# Fitting a helical minibinder to Cmr5

How does a binder grip a surface where many residues have hardly any side chain? This site on Cmr5, a CRISPR type III-B/RAMP module-associated protein from Nocardiopsis, mixes glycines and alanines with larger hydrophobic groups, polar side chains and loop backbone. A partner has to follow that uneven surface without stranding polar atoms away from water.

The target sequence is: MSTAKRLDNQMAGLAYQILQPGFTLEVRTRMRQLPARLRGGGLAATYAFILSHSGQANAVEKAYTRLAEVIARYVAEHRLIPDGPEQMDPYLFLEQLSKSKMTPTTYTRISLRVEALAGWMSRLSDALEPQSDQGGDRGQE

The starting binder, 65 residues long, meets the site with two helices: SKEELRRLHREYQRFRNDFEEILENLKKKKKKNPSEKLKKLIKLLYKVFENQQEFFQEEMWKILS

Here is the predicted structure of the unmutated complex.
């Protein structure tokens, strides 16, 4: 099994998560915005922004929740935090960022990897057509 | 260098302004709809803010030394 085949499996996994029921315009929009937000504000402020807008009340809140979950899962699965949790929800990831033992070197490595992930999600979301939901209002069609 | 220090200072100011806006919005949300989950989020974000300030201070010290 070649390294290229493993990278293809990672992309397939990301594509599958994007294609989960509810790939709406709101989800695509947030995935397309993410790379620029990370470049402009950095990882910590961007993740705080995402969490501050996360929830289940509407399609926008659900889209931010999905972004937060994908990022936390990616960081944990790729073991980017030395001696960190093997599984993370968004709150546990935020807790890791808050610890005094989080070094600037580790933080920078995580930041670069999350920016790369954001680039992948943005490109995949550009290739996919969202469902005809606008702002979670399904009754106006 | 002086250029690095100026860049780092600008990044810190932007980070501070962004984070303060986020916290203000969350405090309004908490006041309107209090919850233990939101209260915990706000507390955790303060800790993240403190850690990031330490990162900026450490980087500034490296440039000055």
């Amino acid at each position: 099994m070649s390294t290229a085949k493993r990278l293809d499996n990672q992309m397939a996994g990301l594509a599958y998560q994007i294609l989960q029921p509810g790939f709406t315009l709101e989800v695509r929009t947030r995935m397309r915005q993410l790379p620029a937000r990370l470049r402009g504000g950095g990882l910590a402020a961007t993740y705080a922004f995402i969490l501050s807008h996360s929830g289940q009340a509407n399609a926008v809140e659900k889209a931010y929740t999905r972004l937060a979950e994908v990022i936390a899962r990616y960081v944990a699965e790729h073991r980017l935090i030395p001696d960190g949790p093997e599984q993370m929800d968004p709150y546990l990831f935020l807790e890791q960022l808050s610890k005094s033992k989080m070094t600037p070197t580790t933080y920078t490595r995580i930041s670069l990897r999350v920016e790369a992930l954001a680039g992948w999600m943005s490109r995949l979301s550009d290739a996919l057509e969202p469902q005809s939901d606008q702002g979670g209002d399904r009754g106006q069609e | 260098s002086k250029e690095e220090l100026r860049r780092l200072h600008r990044e810190y100011q932007r980070f501070r302004n962004d984070f303060e806006e986020i916290l203000e919005n969350l405090k309004k949300k908490k006041k309107k709809n209090p919850s233990e989950k939101l209260k915990k989020l706000i507390k955790l974000l303060y800790k993240v803010f403190e850690n990031q300030q330490e990162f900026f201070q450490e980087e500034m010290w490296k440039i000055l030394s």

All structures and binding effects here are predictions and could be mistaken. Each design makes one mutation in the best design so far and is compared with it.

## 1. V48→I

Q: Binder V48, in helix 2, rests against target L94, L97 and S98. What does one more carbon do here?

A: The design is less likely to bind, by the model, so valine stays. Isoleucine touches the same residues. Elsewhere, binder N25 gains a hydrogen bond to the backbone of target S52, but binder F19 loses target A45 and A48. The extra bulk may nudge the helices out of register.

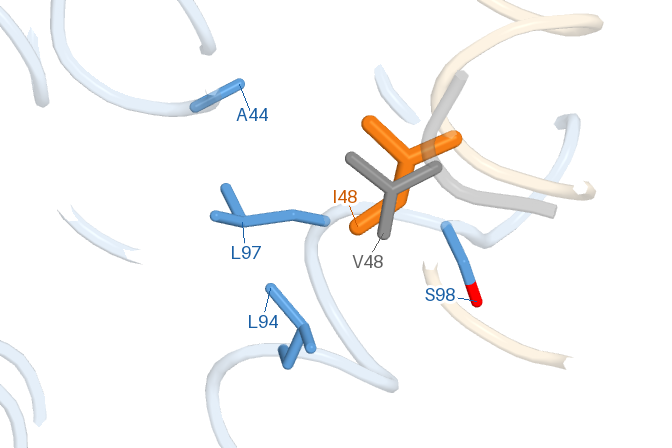
V48→I is shown near target A44, L94, L97 and S98, with the old side chain gray, the new one orange and target residues blue. These views use one predicted model apiece and draw its polar contacts as dashes; a bond that most other predictions lack is treated as absent in the text.

## 2. K29→I

Q: Binder K29, in helix 1, only grazes target S52. How does a branched hydrophobic residue fare in its place?

A: By the model, binding becomes far less likely, and lysine is retained. No reliable bound arrangement emerges. So faint an original contact does not explain the size of the loss.

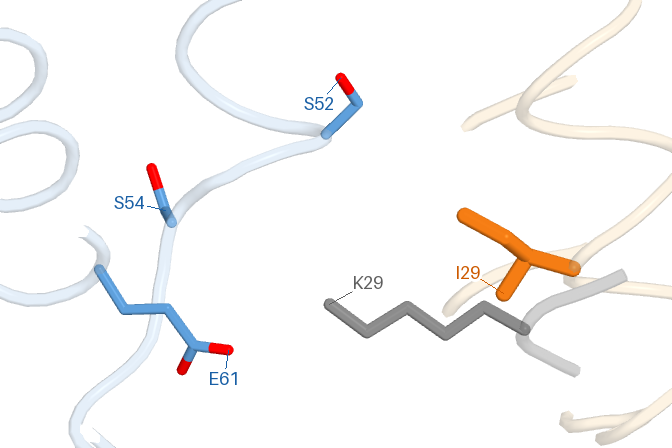
K29→I is shown with target S52, S54 and E61.

## 3. F19→Y

Q: Binder F19, in helix 1, lies across target A44, A45 and A48. What happens when its ring gains a hydroxyl?

A: This design is far less likely to bind, by the model, and is set aside. It cannot be placed on the target with confidence. Alanine side chains offer no hydrogen bonds, so tyrosine probably brings both excess length and an unsatisfied polar group.

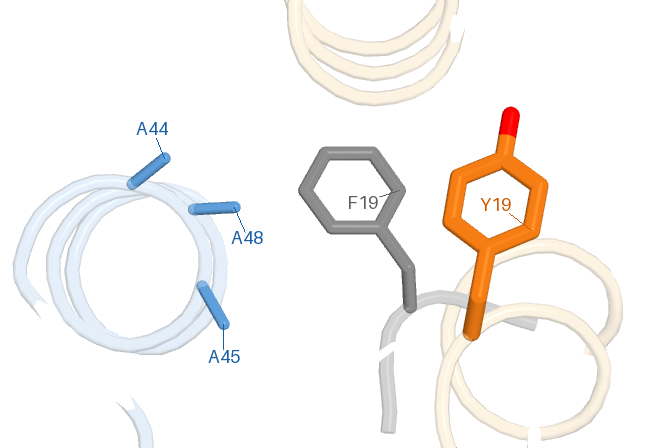
F19→Y, laid onto the earlier design's pose, is shown with target A44, A45 and A48.

## 4. F55→S

Q: In helix 2, binder F55 meets target M102, T103, P104 and Y107. What follows from exchanging the ring for serine?

A: The model makes binding far less likely, so phenylalanine remains. The binder has no dependable position on the target. Serine is probably too short to reach across this loop and the start of the next helix.

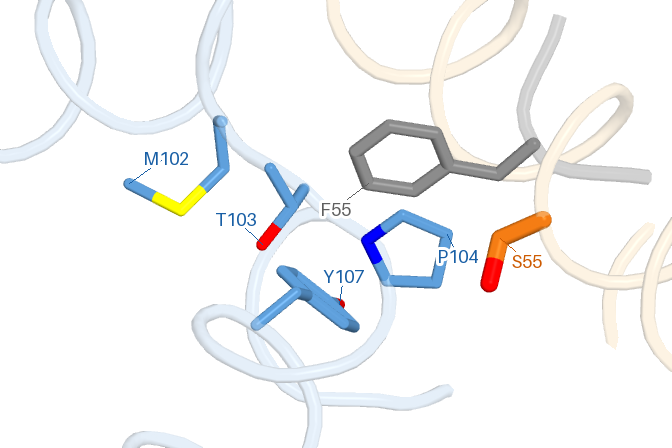
F55→S is shown with target M102, T103, P104 and Y107.

## 5. V48→A

Q: Binder V48 sits against target L94, L97 and S98. How does a smaller side chain do?

A: With alanine, the design is far less likely to bind, by the model, and valine is kept again. The complex is too uncertain to read contacts from. Removing two methyl groups plausibly leaves a gap, which together with the isoleucine result suggests a narrow size preference.

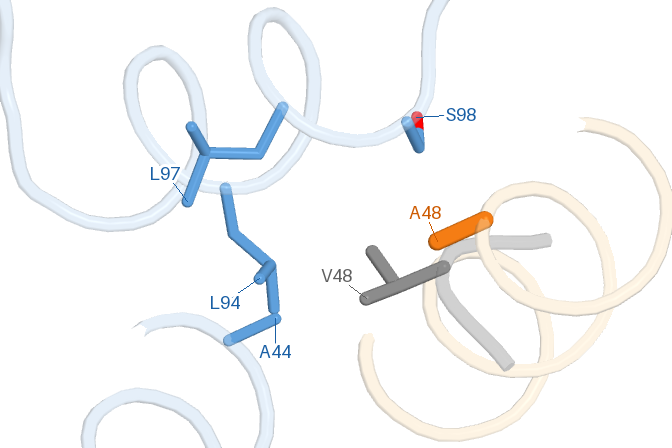
V48→A is shown with target A44, L94, L97 and S98.

## 6. D18→G

Q: Binder D18, in helix 1, brushes target G41. What if its side chain is removed altogether?

A: The design is more likely to bind, by the model, and becomes the best design so far. Glycine lightly touches target G41 and A45, and the binder shifts. Binder E11 now meets target Y107 and hydrogen bonds to S111, while binder R14 bonds to the backbone of target L38. Binder F19 loses target A45 and A48, and binder L26 leaves target S52.

Glycine usually destabilizes a helix. Here, clearing a carboxylate from beside the target's glycines may repay that cost by letting helix 1 settle differently.

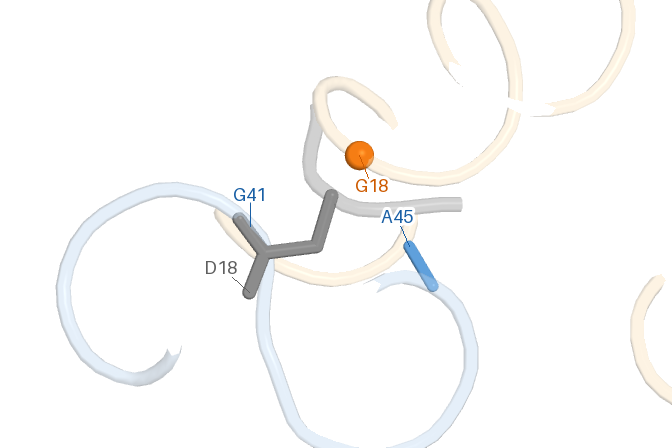
D18→G is shown with target G41 and A45, with the old binder laid onto the new pose.

## 7. I22→T

Q: In the design carrying G18, binder I22 in helix 1 covers target A45, A48 and F49. What does threonine, also branched but smaller and polar, do?

A: Binding is less likely, by the model, so isoleucine stays. Threonine reaches only target A45. Binder L45 gains target A44 and binder N51 bonds to the backbone of target K99, but binder E11 and R14 lose their hydrogen bonds to target S111, and E11 also leaves target Y107. Poorer coverage of this hydrophobic patch may loosen helix 1 along its length.

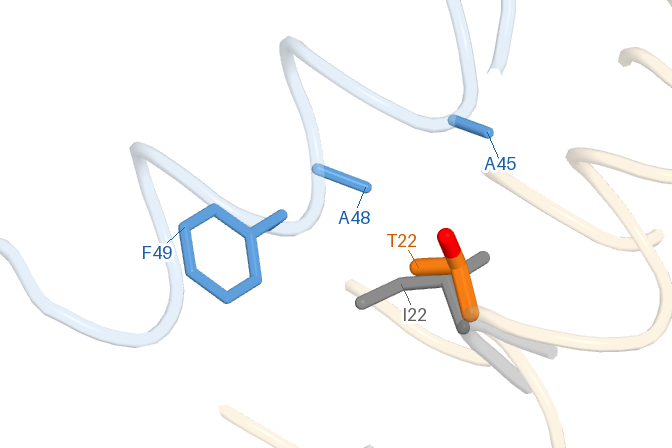
I22→T is shown with target A45, A48 and F49.

## 8. I22→H

Q: How does an imidazole ring compare with binder I22 against target A45, A48 and F49?

A: By the model, this design is far less likely to bind, and it is dropped. No convincing complex is predicted. Histidine's flat, polar ring probably matches neither the shape nor the chemistry of this patch.

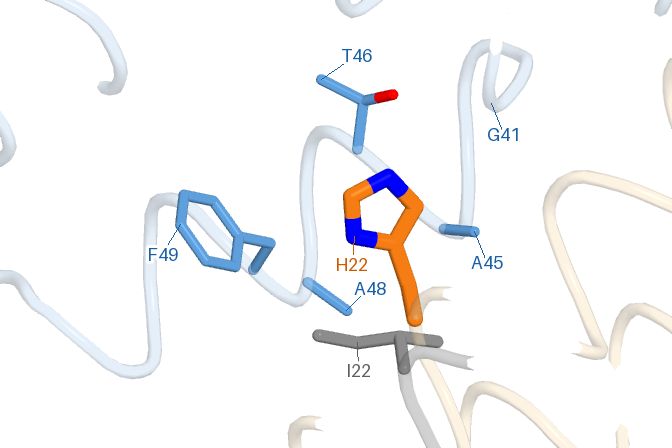
I22→H is shown with target G41, A45, T46, A48 and F49.

## 9. R14→L

Q: Binder R14, in helix 1, touches target R39, hydrogen bonds to target S111 and the L38 backbone, and forms a salt bridge with target E115. What happens with leucine here?

A: The mutation leaves the design less likely to bind, by the model, and arginine is retained. Leucine makes no lasting target contact. Binder L45 gains target A44 and A45, and binder V48 gains target A44. However, binder E11 loses target Y107 and S111, and binder I22 loses target F49. Leucine presumably lacks the reach, charge and hydrogen bond donors that this polar cluster calls for.

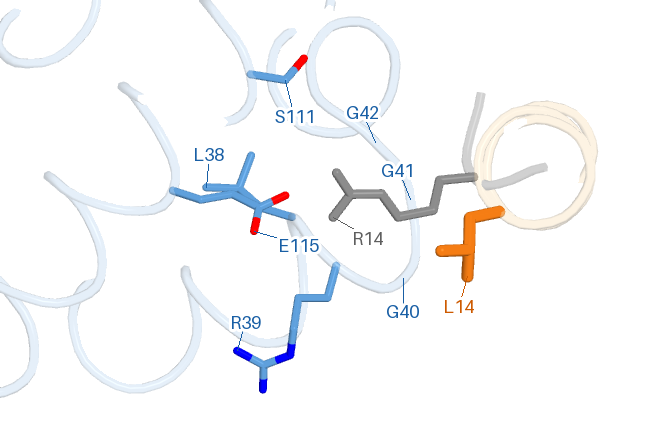
R14→L is shown with target L38, R39, G40, G41, G42, S111 and E115.

## 10. I22→L

Q: Binder I22 contacts target A45, A48 and F49. What comes of substituting its isomer, leucine?

A: Binding is far less likely, by the model, so I22 remains. The binder's placement becomes uncertain. Leucine is similarly hydrophobic but branches one carbon farther from the backbone, so shape is the likely issue. Threonine shares isoleucine's branch point and loses less than leucine or histidine, which fits that reading.

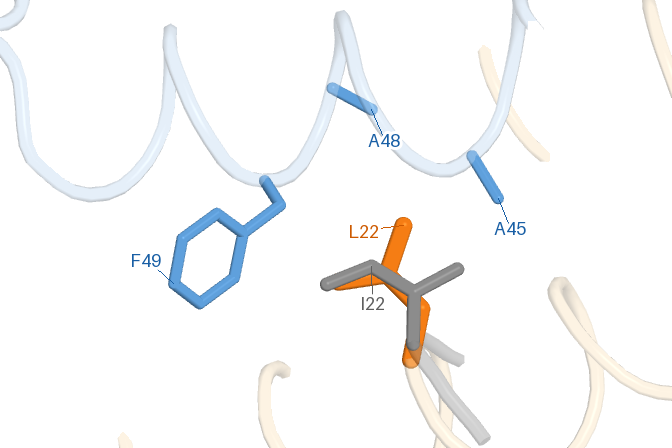
I22→L is shown with target A45, A48 and F49.

## 11. F19→L

Q: Since the binder shifted, its F19 only skims target A45. What does leucine do in place of the ring?

A: This design is far more likely to bind, by the model. It becomes the best design so far, carrying both G18 and L19. Leucine nestles against target A44 and A45. Binder F15 gains target A44, binder L45 gains target L94, and binder R14 trades side-on contact with target R39 for G41.

A compact nonpolar side chain probably fits these alanines better and lets its neighbors approach. That agrees with the tyrosine result, although tyrosine was tried before the shift.

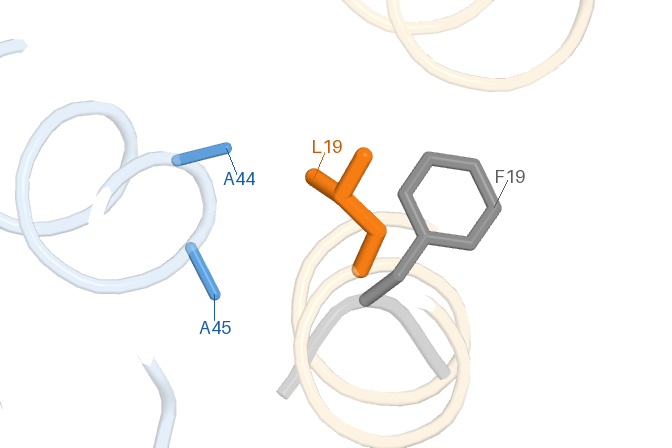
F19→L is shown with target A44 and A45.

## 12. E54→R

Q: Binder E54, in helix 2, has no persistent contact with the target. What does reversing its charge do?

A: The design is about as likely to bind as before, by the model, and glutamate stays. Arginine finds no stable partner either. This position probably faces solvent, where either charge is acceptable.

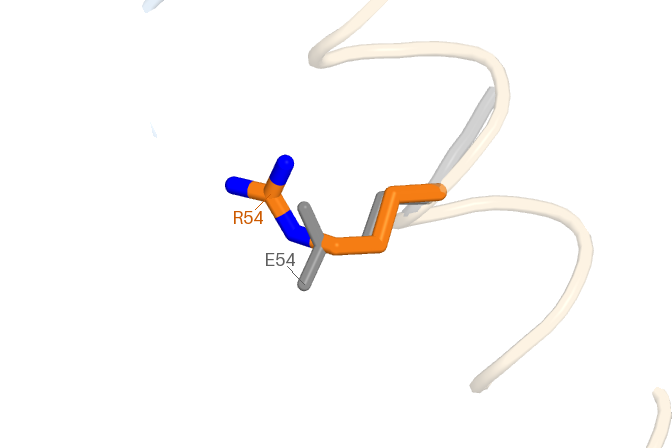
E54→R is shown with no target residue close enough to be drawn.

## 13. R14→H

Q: Binder R14 now lies along target G40, G41 and G42, hydrogen bonds to target S111 and the backbone of L38 and R39, and pairs with target E115. How does histidine, another potential donor, fare?

A: By the model, binding is far less likely, and arginine is kept. No trustworthy bound structure results. Histidine is shorter and mostly neutral, so, like leucine, it probably cannot link the target's backbone to its glutamate.

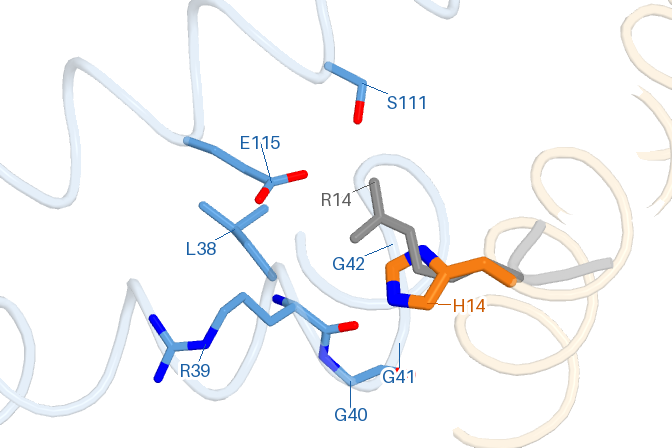
R14→H, laid onto the earlier design's pose, is shown with target L38, R39, G40, G41, G42, S111 and E115.

## 14. K40→Y

Q: Binder K40, in helix 2, makes no consistent target contact. What does tyrosine bring?

A: It makes the design far less likely to bind, by the model, so lysine remains. Tyrosine does meet target Y91 and hydrogen bond to target E95, and binder L41 gains target A48. Farther away, binder L8 loses target P104, binder Q52 loses its bond to the target L97 backbone, and binder F55 leaves target K99. The new contacts may tilt the binder away from the target's loop.

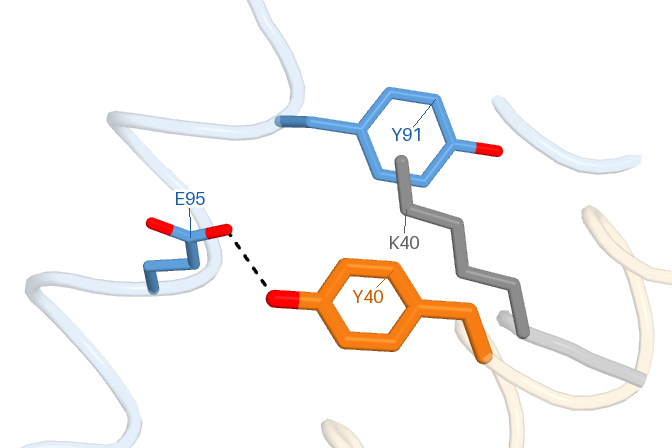
K40→Y is shown with target Y91 and E95.

## 15. F55→Q

Q: Binder F55 now rests on target K99, S100 and P104. What happens with a long polar side chain here?

A: The likelihood of binding is essentially unchanged, by the model, and phenylalanine is retained. Glutamine touches target S100 and P104 and hydrogen bonds to the backbone of S100 and M102. Binder L8 and E59 lose target P104, and binder E11 loses its bond to target S111. These gains and losses may cancel. Glutamine has the reach that serine lacks, though serine was tried in the starting design.

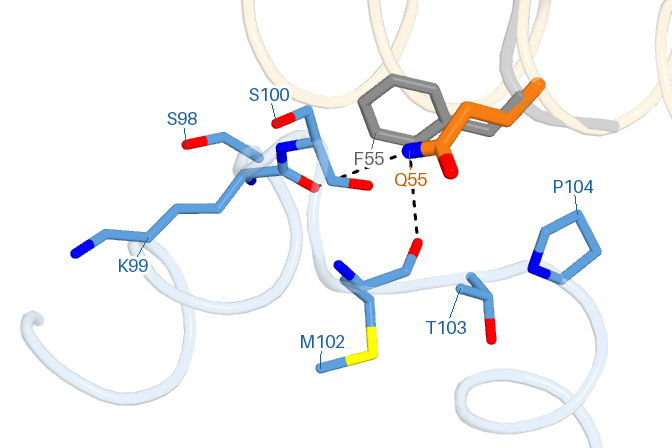
F55→Q is shown with target S98, K99, S100, M102, T103 and P104.

## 16. E59→W

Q: Binder E59, in helix 2, leans on target P104. How does tryptophan's broad ring do here?

A: Binding becomes far less likely, by the model, and glutamate stays. Tryptophan contacts target P104 and T105, and binder Q52 gains contact with target M102, while binder F55 loses target K99. The ring might disturb the fit along the loop, but these changes do not account for so large a drop.

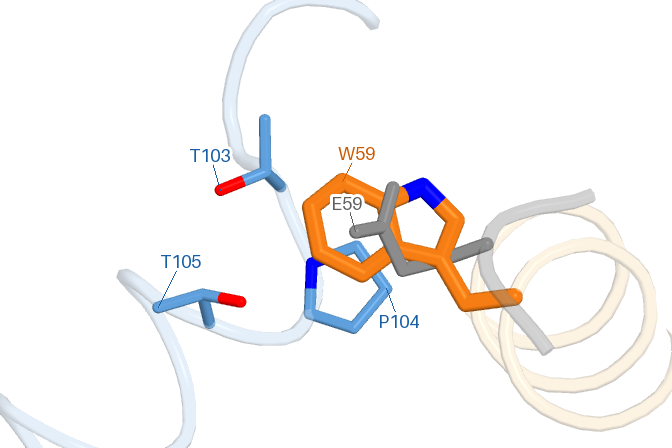
E59→W is shown with target T103, P104 and T105.

## What this target wants

The best design overall is design 11, which carries D18→G + F19→L: SKEELRRLHREYQRFRNGLEEILENLKKKKKKNPSEKLKKLIKLLYKVFENQQEFFQEEMWKILS

By the model, it is far more likely to bind than the starting design, and its interface is predicted with confidence.

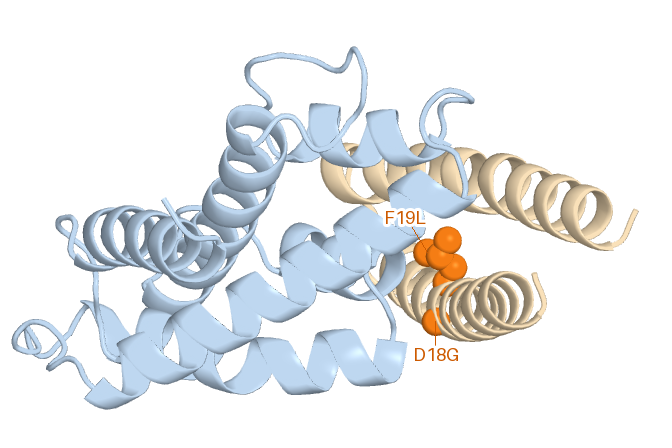
The whole final complex is shown with the target pale blue, the binder pale orange and the side chains that differ from the start as orange spheres.

On binder helix 1, the predictions favor arginine at 14, joining the target's L38 and R39 backbone to S111 and E115. They prefer glycine to aspartate at 18, beside target G41. Against the target's alanine patch, they favor leucine at 19 and specifically isoleucine at 22.

On binder helix 2, they favor valine at 48, against target L97 and S98. Position 55 appears to need reach toward the target's loop, supplied by either phenylalanine or glutamine, while position 54 accepts either charge tried.

Other binder residues support the modelled interface but are not tested by mutation. E11, F15 and F56 gather around target Y107, while binder L41, L44 and L45 cover the surface around target L51 and L94. Binder N51 and Q52 hydrogen bond to target backbone.

The predictions disfavor polar groups at binder positions 19 and 22, shorter replacements for R14, resizing V48, serine at 55 and isoleucine at 29. They also disfavor tyrosine at 40 and tryptophan at 59, even though both add contacts. This site appears to reward a close overall fit more than added bulk.